Target: serine-protein kinase RsbW from the Bacteroidota/Chlorobiota group, possibly a single domain of it: MEKINKIRVSSSTKNLAKLRNFIEKNAIDSGIDDSTINQIIMSVDEACTNIIKHAHKFNENETIDVETKSDKGQFKIILMYKGKGFDPNDLSSPDMKEYFNNFKVGGLGVPIMKKFMNKIEYVRLNSDKNFLTLIKYL

Starting nanobody, numbered sequentially along the chain: DVQLQESGGGLVQAGGSLRLSCAASGSTLSDGYVGWWRQAPGKEREFVARIFDGRYTFLADSVKGRFTISIDSAENTLALQMNRLKPEDTAVYYCFAIFDRDYWGQGTQVTVSS

Here is the predicted structure of the unmutated complex.
């Protein structure tokens, strides 16, 4: 039995409820308060919605692998997915207000992730694997 | 197939309130990413509010503190309670949802007179 917290969900908004429950449990087990848990969940929801729409194009046969880690005063959520990636740090220029006015459904999650998470890391391996890490300082 | 139908728009004086409703058929709103966008005359469509799972909400800064978004699971409706309305809130308000693709309602007009 591993203590590493991992889950795989199919790429569908219907399956995000399982992911939310998984993250909530692991955050509670790490001693994180309810307000911070809600910020983390909203950030994960936006990240996964972007993956579903842009990387997977609503193909429910695709999957999102999610791992949580809690160490060194940080809580990390690592999202691994195949397909077209997006680097939230390359989108840093738009004003948040202007972003919502100009980036309709296709781009709505990045300001939320940047608002609630202390650090966002993105790594693309080869041409087909993406790792998006959302980091909350505790 | 999913269909979204807005209602509750109309003419209201500044400072007043309106409640918009979006009825959904063909899917369960609490399973999706659902919300409201608006479009004022001569402007691009702008985000207003969204909700996941009936509880995880986010509102645009321009409406925060004045608008509330919620889902009535029994009726399968999405609501936008709009308080302390300003002339700048005048727009066509669109319900939207993301399930297996993007879905948009036809819009409902909100007009706030000064």

All structures and binding outcomes here are computed predictions, and none has been measured.

## Mutant 1: position 50

Aspartate in place of the binder's Arg50, in CDR2, is predicted to weaken binding. Arginine forms a salt bridge with target Glu46, whereas aspartate would bring a negative charge toward that acid. Repulsion is only an inference, since the mutant cannot be placed reliably on the target. The starting design remains the baseline.

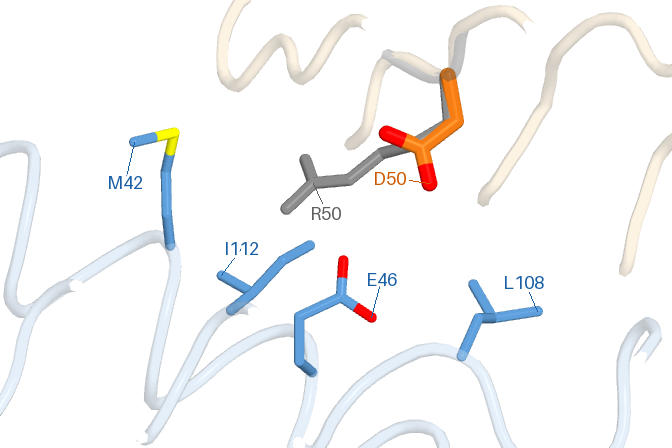
Aspartate (new, orange) in place of Arg50 (old, gray), overlaid on the earlier design's pose, with target Met42, Glu46, Leu108 and Ile112 in blue. Here and below, any dashes link polar atoms that lie close in one sampled model; the description keeps to bonds found in a majority of the models.

## Mutant 2: position 98

With methionine in place of Ile98, in CDR3, predicted binding is stronger. Isoleucine rests against target Lys53 and Phe58. Methionine keeps both and also reaches target Thr13, Thr49 and Ile52, suggesting that a longer, unbranched side chain fits this surface better. This mutant becomes the baseline.

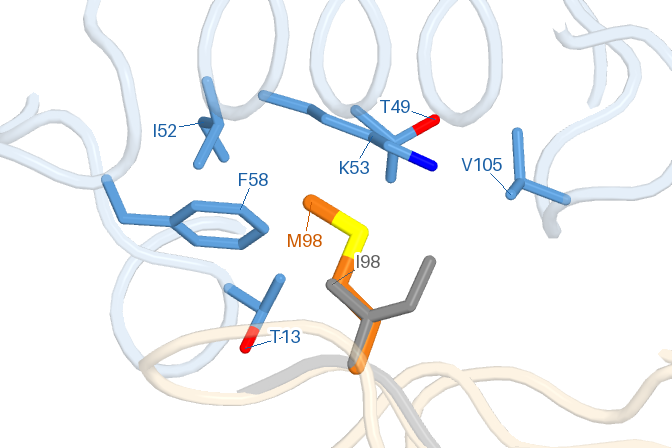
Methionine in place of Ile98, with target Thr13, Thr49, Ile52, Lys53 and Phe58.

## Mutant 3: positions 32 and 52

Alanine in place of Gly32 (CDR1), with tryptophan in place of Phe52 (CDR2), is expected to give a much weaker binder. Gly32 only grazes target Thr13, while Phe52 lies against target Thr13, Leu16, Arg20, Asp45 and Thr49. Larger side chains may crowd this area, but the mutant has no dependable modelled pose and either substitution could be responsible. Neither is kept.

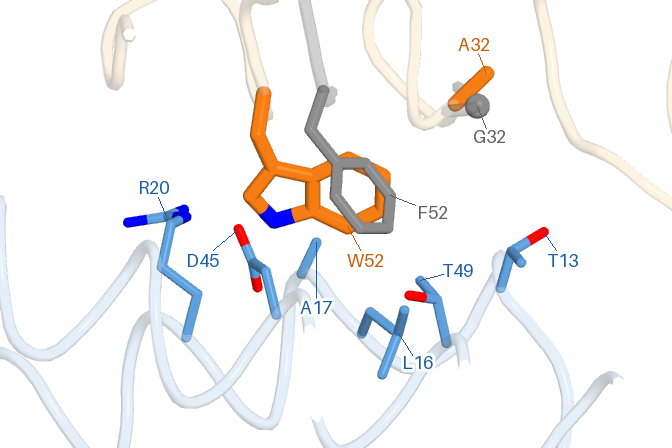
Tryptophan in place of Phe52 and alanine in place of Gly32, with target Thr13, Leu16, Arg20, Asp45 and Thr49.

## Mutant 4: positions 30 and 57

With asparagine in place of Ser30 (CDR1) and alanine in place of Thr57 (CDR2), the nanobody is more likely to bind, by the model. Local contacts do not explain why: before and after, position 30 has no consistent target contact and position 57 only brushes target Met42. Binder Asp31 gains a backbone-to-backbone hydrogen bond and packing with target Lys14, so CDR1 may settle differently. Both substitutions enter the baseline.

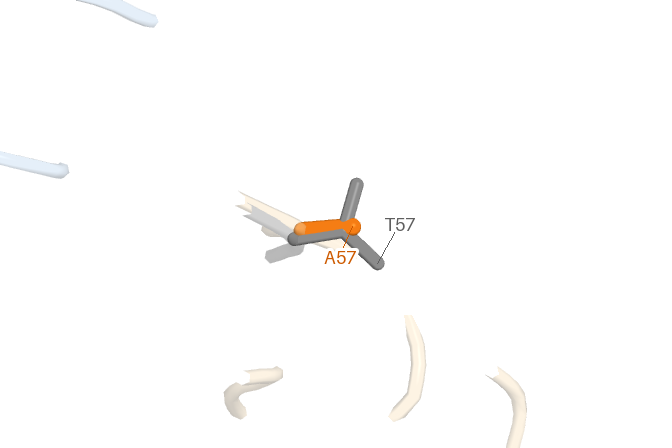
Alanine in place of Thr57, with no target residue near enough to draw.

## Mutant 5: position 58

Predicted binding is weaker with asparagine in place of the binder's Phe58, in CDR2. The ring covers a largely hydrophobic patch of target Met42, Leu108, Ile112, Lys115 and Phe116. Small, polar asparagine retains only Ile112, probably leaving much of that patch uncovered. The salt bridge from binder Arg55 to target Glu24 also disappears. Phenylalanine stays.

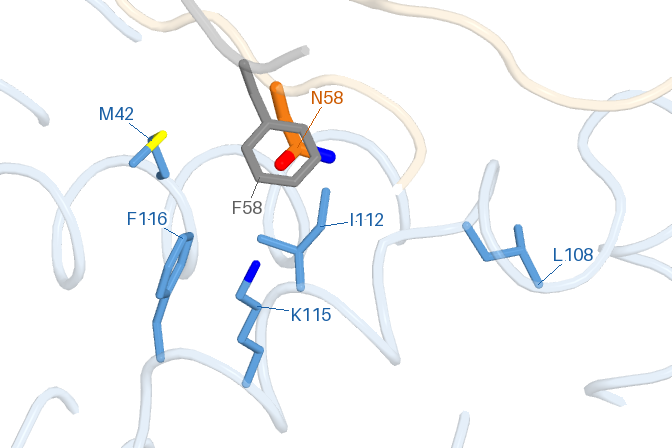
Asparagine in place of binder Phe58, with target Met42, Leu108, Ile112, Lys115 and Phe116.

## Mutant 6: position 100

Tyrosine in place of Asp100, in CDR3, is predicted to weaken binding greatly. Aspartate skims target Phe58, and tyrosine adds only a faint contact with target Glu60, so the effect may be indirect. Binder Asp31 loses its backbone hydrogen bond to target Lys14, and binder Glu44 its salt bridge to target Lys104. Binder Arg50 gains a bridge to target Asp45 but approaches the like charge of target Arg20. The baseline is unchanged.

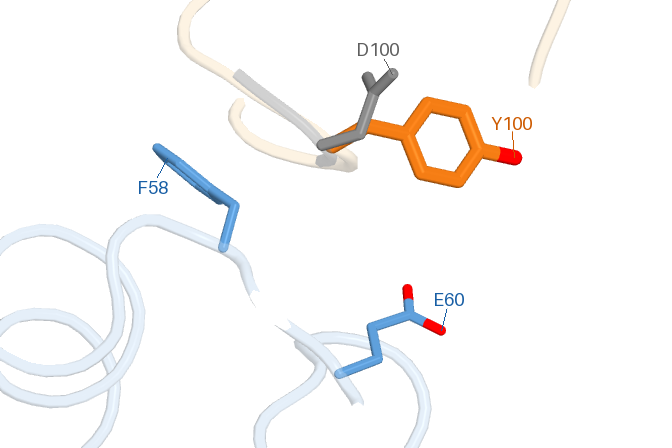
Tyrosine in place of Asp100, with target Phe58 and Glu60.

## Mutant 7: position 52

Serine in place of Phe52 is expected to make a stronger binder. The ring's packing against target Asp45 and Thr49 gives way to a hydrogen bond with Asp45. Binder Arg50 also gains a salt bridge to that acid and a hydrogen bond to the backbone of target Met42. A small hydroxyl side chain plausibly suits this charged spot better than a ring and leaves room for the arginine. Serine is carried forward.

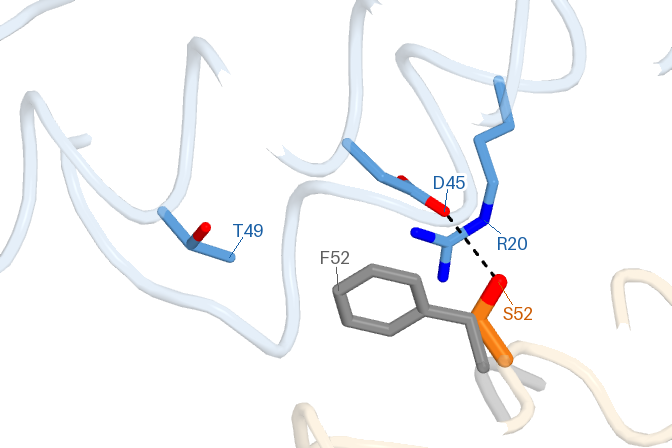
Serine in place of Phe52, with target Arg20, Asp45 and Thr49.

## Mutant 8: position 57

Threonine in place of Ala57, restoring the starting residue, is predicted to strengthen binding. Where alanine only brushes target Met42, threonine makes a backbone hydrogen bond to target Asn38, and neighbouring binder Tyr56 gains a hydrogen bond to target Glu24. Threonine's branched side chain may steady this stretch of backbone. The result hints that Asn30 was the useful part of mutant 4, though the background has since changed. Thr57 joins the baseline.

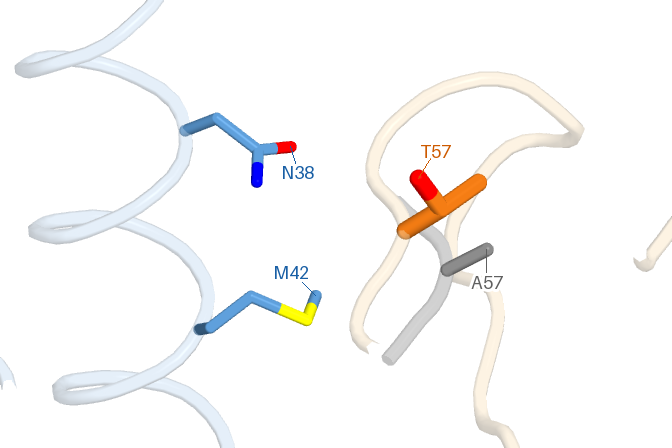
Threonine in place of Ala57, with target Asn38 and Met42.

## Mutant 9: position 101

Lysine in place of Arg101, in CDR3, leaves predicted binding about the same. Both are positively charged and make only glancing contact with target Phe58, so the interface probably changes little. The baseline keeps arginine.

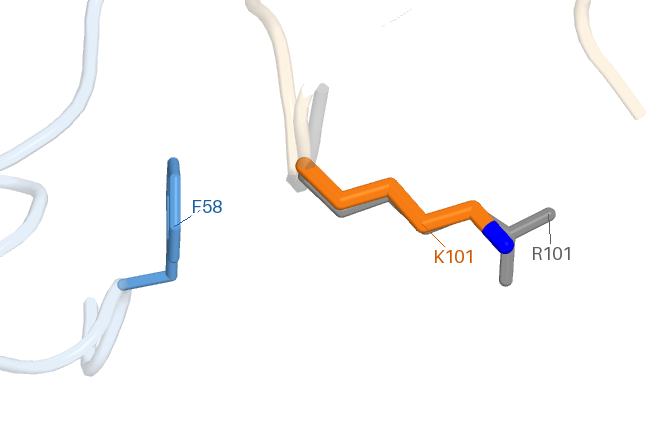
Lysine in place of Arg101, with target Phe58.

## Mutant 10: position 56

With leucine in place of Tyr56, in CDR2, the model finds binding less likely. Tyrosine lies against target Arg20 and Ile41 and hydrogen bonds to target Glu24. Leucine holds only Ile41, and binder Thr57 loses its bond to target Asn38. This partly polar site seems to suit a ring bearing a hydroxyl, and tyrosine is retained.

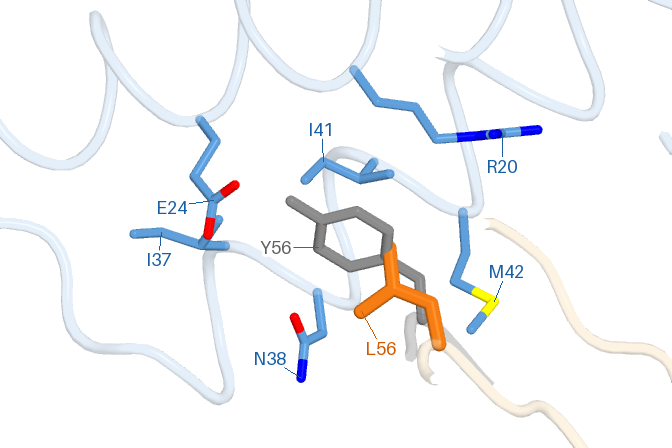
Leucine in place of Tyr56, with target Arg20, Glu24, Asn38 and Ile41.

## Mutant 11: position 102

Predicted binding is far weaker with tyrosine in place of Asp102, in CDR3. Aspartate pairs with target Lys53 in a salt bridge that neutral, bulky tyrosine cannot make. That loss is a likely cause, although no trustworthy arrangement of the mutant complex emerges. Aspartate stays.

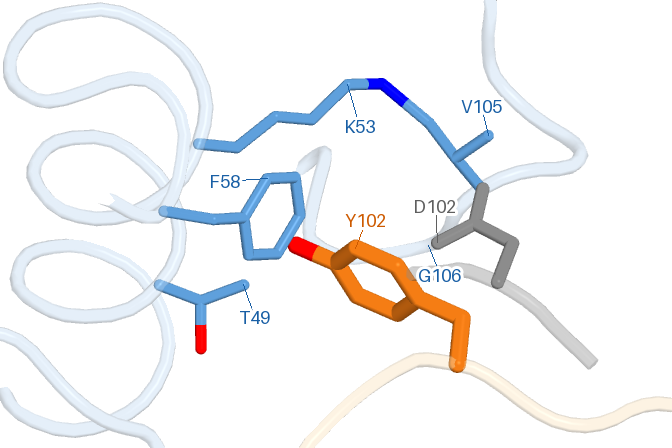
Tyrosine in place of Asp102, with target Thr49, Lys53, Phe58 and Val105.

## Mutant 12: positions 32 and 100

Threonine in place of Gly32, together with asparagine in place of Asp100, is predicted to weaken binding. Thr32 adds a hydrogen bond to target Thr13 and a backbone one to target Arg20, while position 100 still just skims target Phe58. However, binder Asp31 loses its hold on target Thr13 and Lys14, which may outweigh the new bonds. The two effects cannot be separated, and both substitutions are dropped.

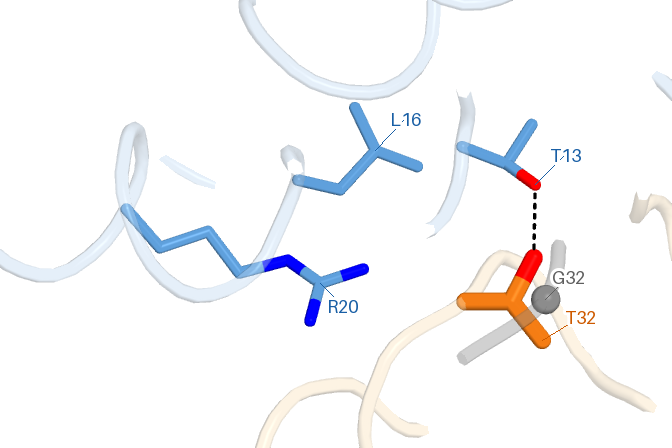
Threonine in place of Gly32, with target Thr13, Leu16 and Arg20.

## Mutant 13: position 100

Glycine in place of Asp100 makes the nanobody much less likely to bind, by the model. Neither residue has much direct target contact, yet binder Asp31 again lets go of target Thr13 and Lys14. Every mutant that replaces Asp100 loses the backbone bond to Lys14, suggesting that this aspartate helps arrange the binder's loops. The baseline stands.

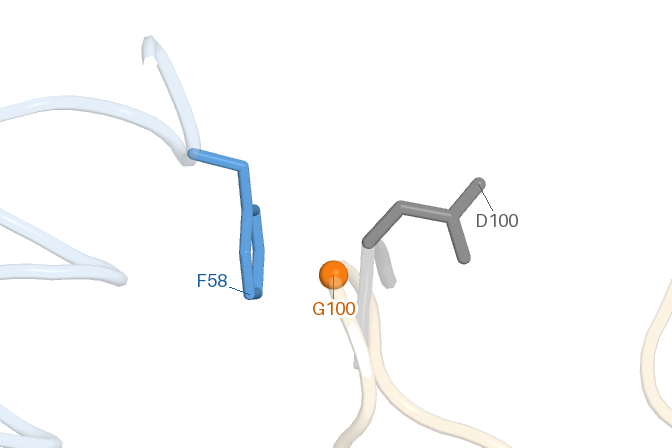
Glycine in place of Asp100, with target Phe58.

## Mutant 14: position 31

Asparagine in place of Asp31, in CDR1, is expected to yield a weaker binder. Aspartate makes backbone hydrogen bonds with target Thr13 and Lys14 and rests against the lysine. Asparagine merely grazes target Thr13, Ala17 and Arg20. Since the two are similar in size, the negative charge may help position the loop near Lys14. Asp31 is kept.

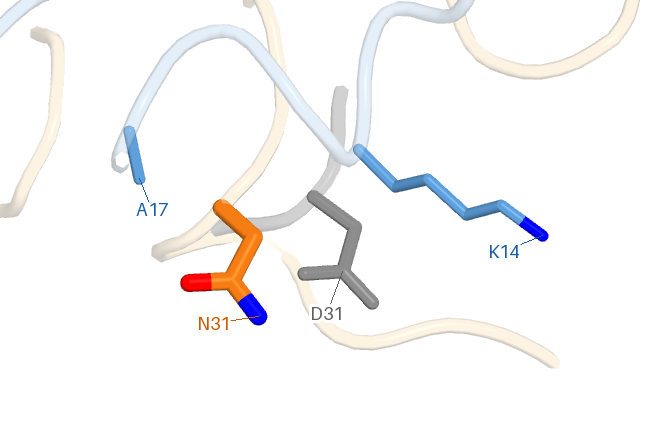
Asparagine in place of Asp31, with target Lys14 and Ala17.

## Mutant 15: positions 33 and 99

With phenylalanine in place of Tyr33 (CDR1) and asparagine in place of Phe99 (CDR3), predicted binding is much weaker. Lacking the hydroxyl, position 33 still meets target Thr49 but loses its hydrogen bond and packing with target Glu46. Position 99 touches target Thr13 and Phe58 only lightly either way, and binder Asp31 loses both backbone bonds. The missing hydroxyl, a reshaped CDR3 or both could be responsible. Neither substitution is adopted.

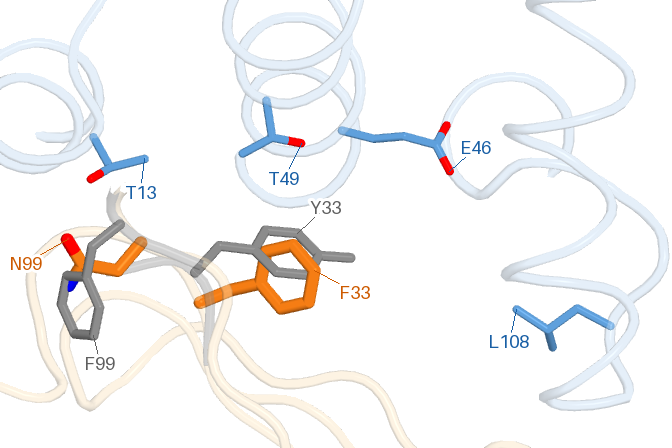
Phenylalanine in place of Tyr33 and asparagine in place of Phe99, with target Thr13, Glu46, Thr49 and Leu108.

## What the predictions favor

The best design is mutant 8, predicted to bind far more strongly than the start, with asparagine in place of Ser30, serine in place of Phe52 and methionine in place of Ile98.

Its sequence: DVQLQESGGGLVQAGGSLRLSCAASGSTLNDGYVGWWRQAPGKEREFVARISDGRYTFLADSVKGRFTISIDSAENTLALQMNRLKPEDTAVYYCFAMFDRDYWGQGTQVTVSS

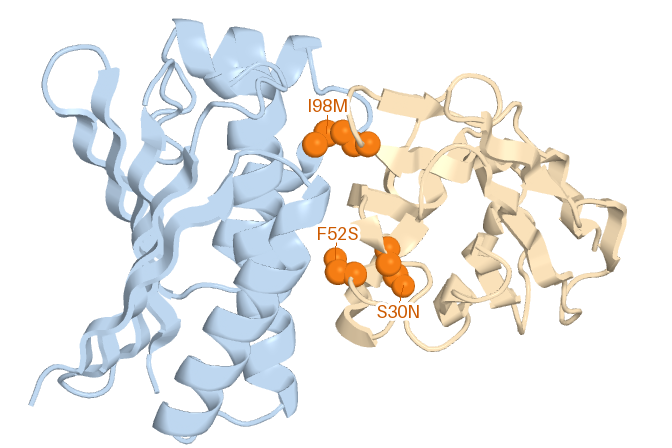
The whole final complex, with the target pale blue, the binder pale orange and side chains that differ from the start as orange spheres.

The predictions favor a binder that answers the charges on the target's helices. Binder Arg50 pairs with target Asp45 and Glu46, and binder Asp102 with target Lys53. Binder Asp53, Arg55 and Asp61 bridge to target Arg20, Glu24 and Lys115 respectively, though no mutant tests them. The target's acids also take hydrogen bonds from a small serine at binder position 52 and tyrosines at 33 and 56.

For packing, the model prefers phenylalanine at binder position 58, over the patch around target Ile112, and flexible methionine at 98, against target Thr49, Lys53 and Phe58. It also favors threonine at 57 and aspartate at 31, which make backbone hydrogen bonds, and aspartate at 100, which seems to act indirectly.

The predictions argue against reversing or removing paired charges, replacing the rings at 56 and 58 with smaller side chains, enlarging positions 32 and 52 together, and any substitution that loosens binder Asp31 from target Thr13 and Lys14.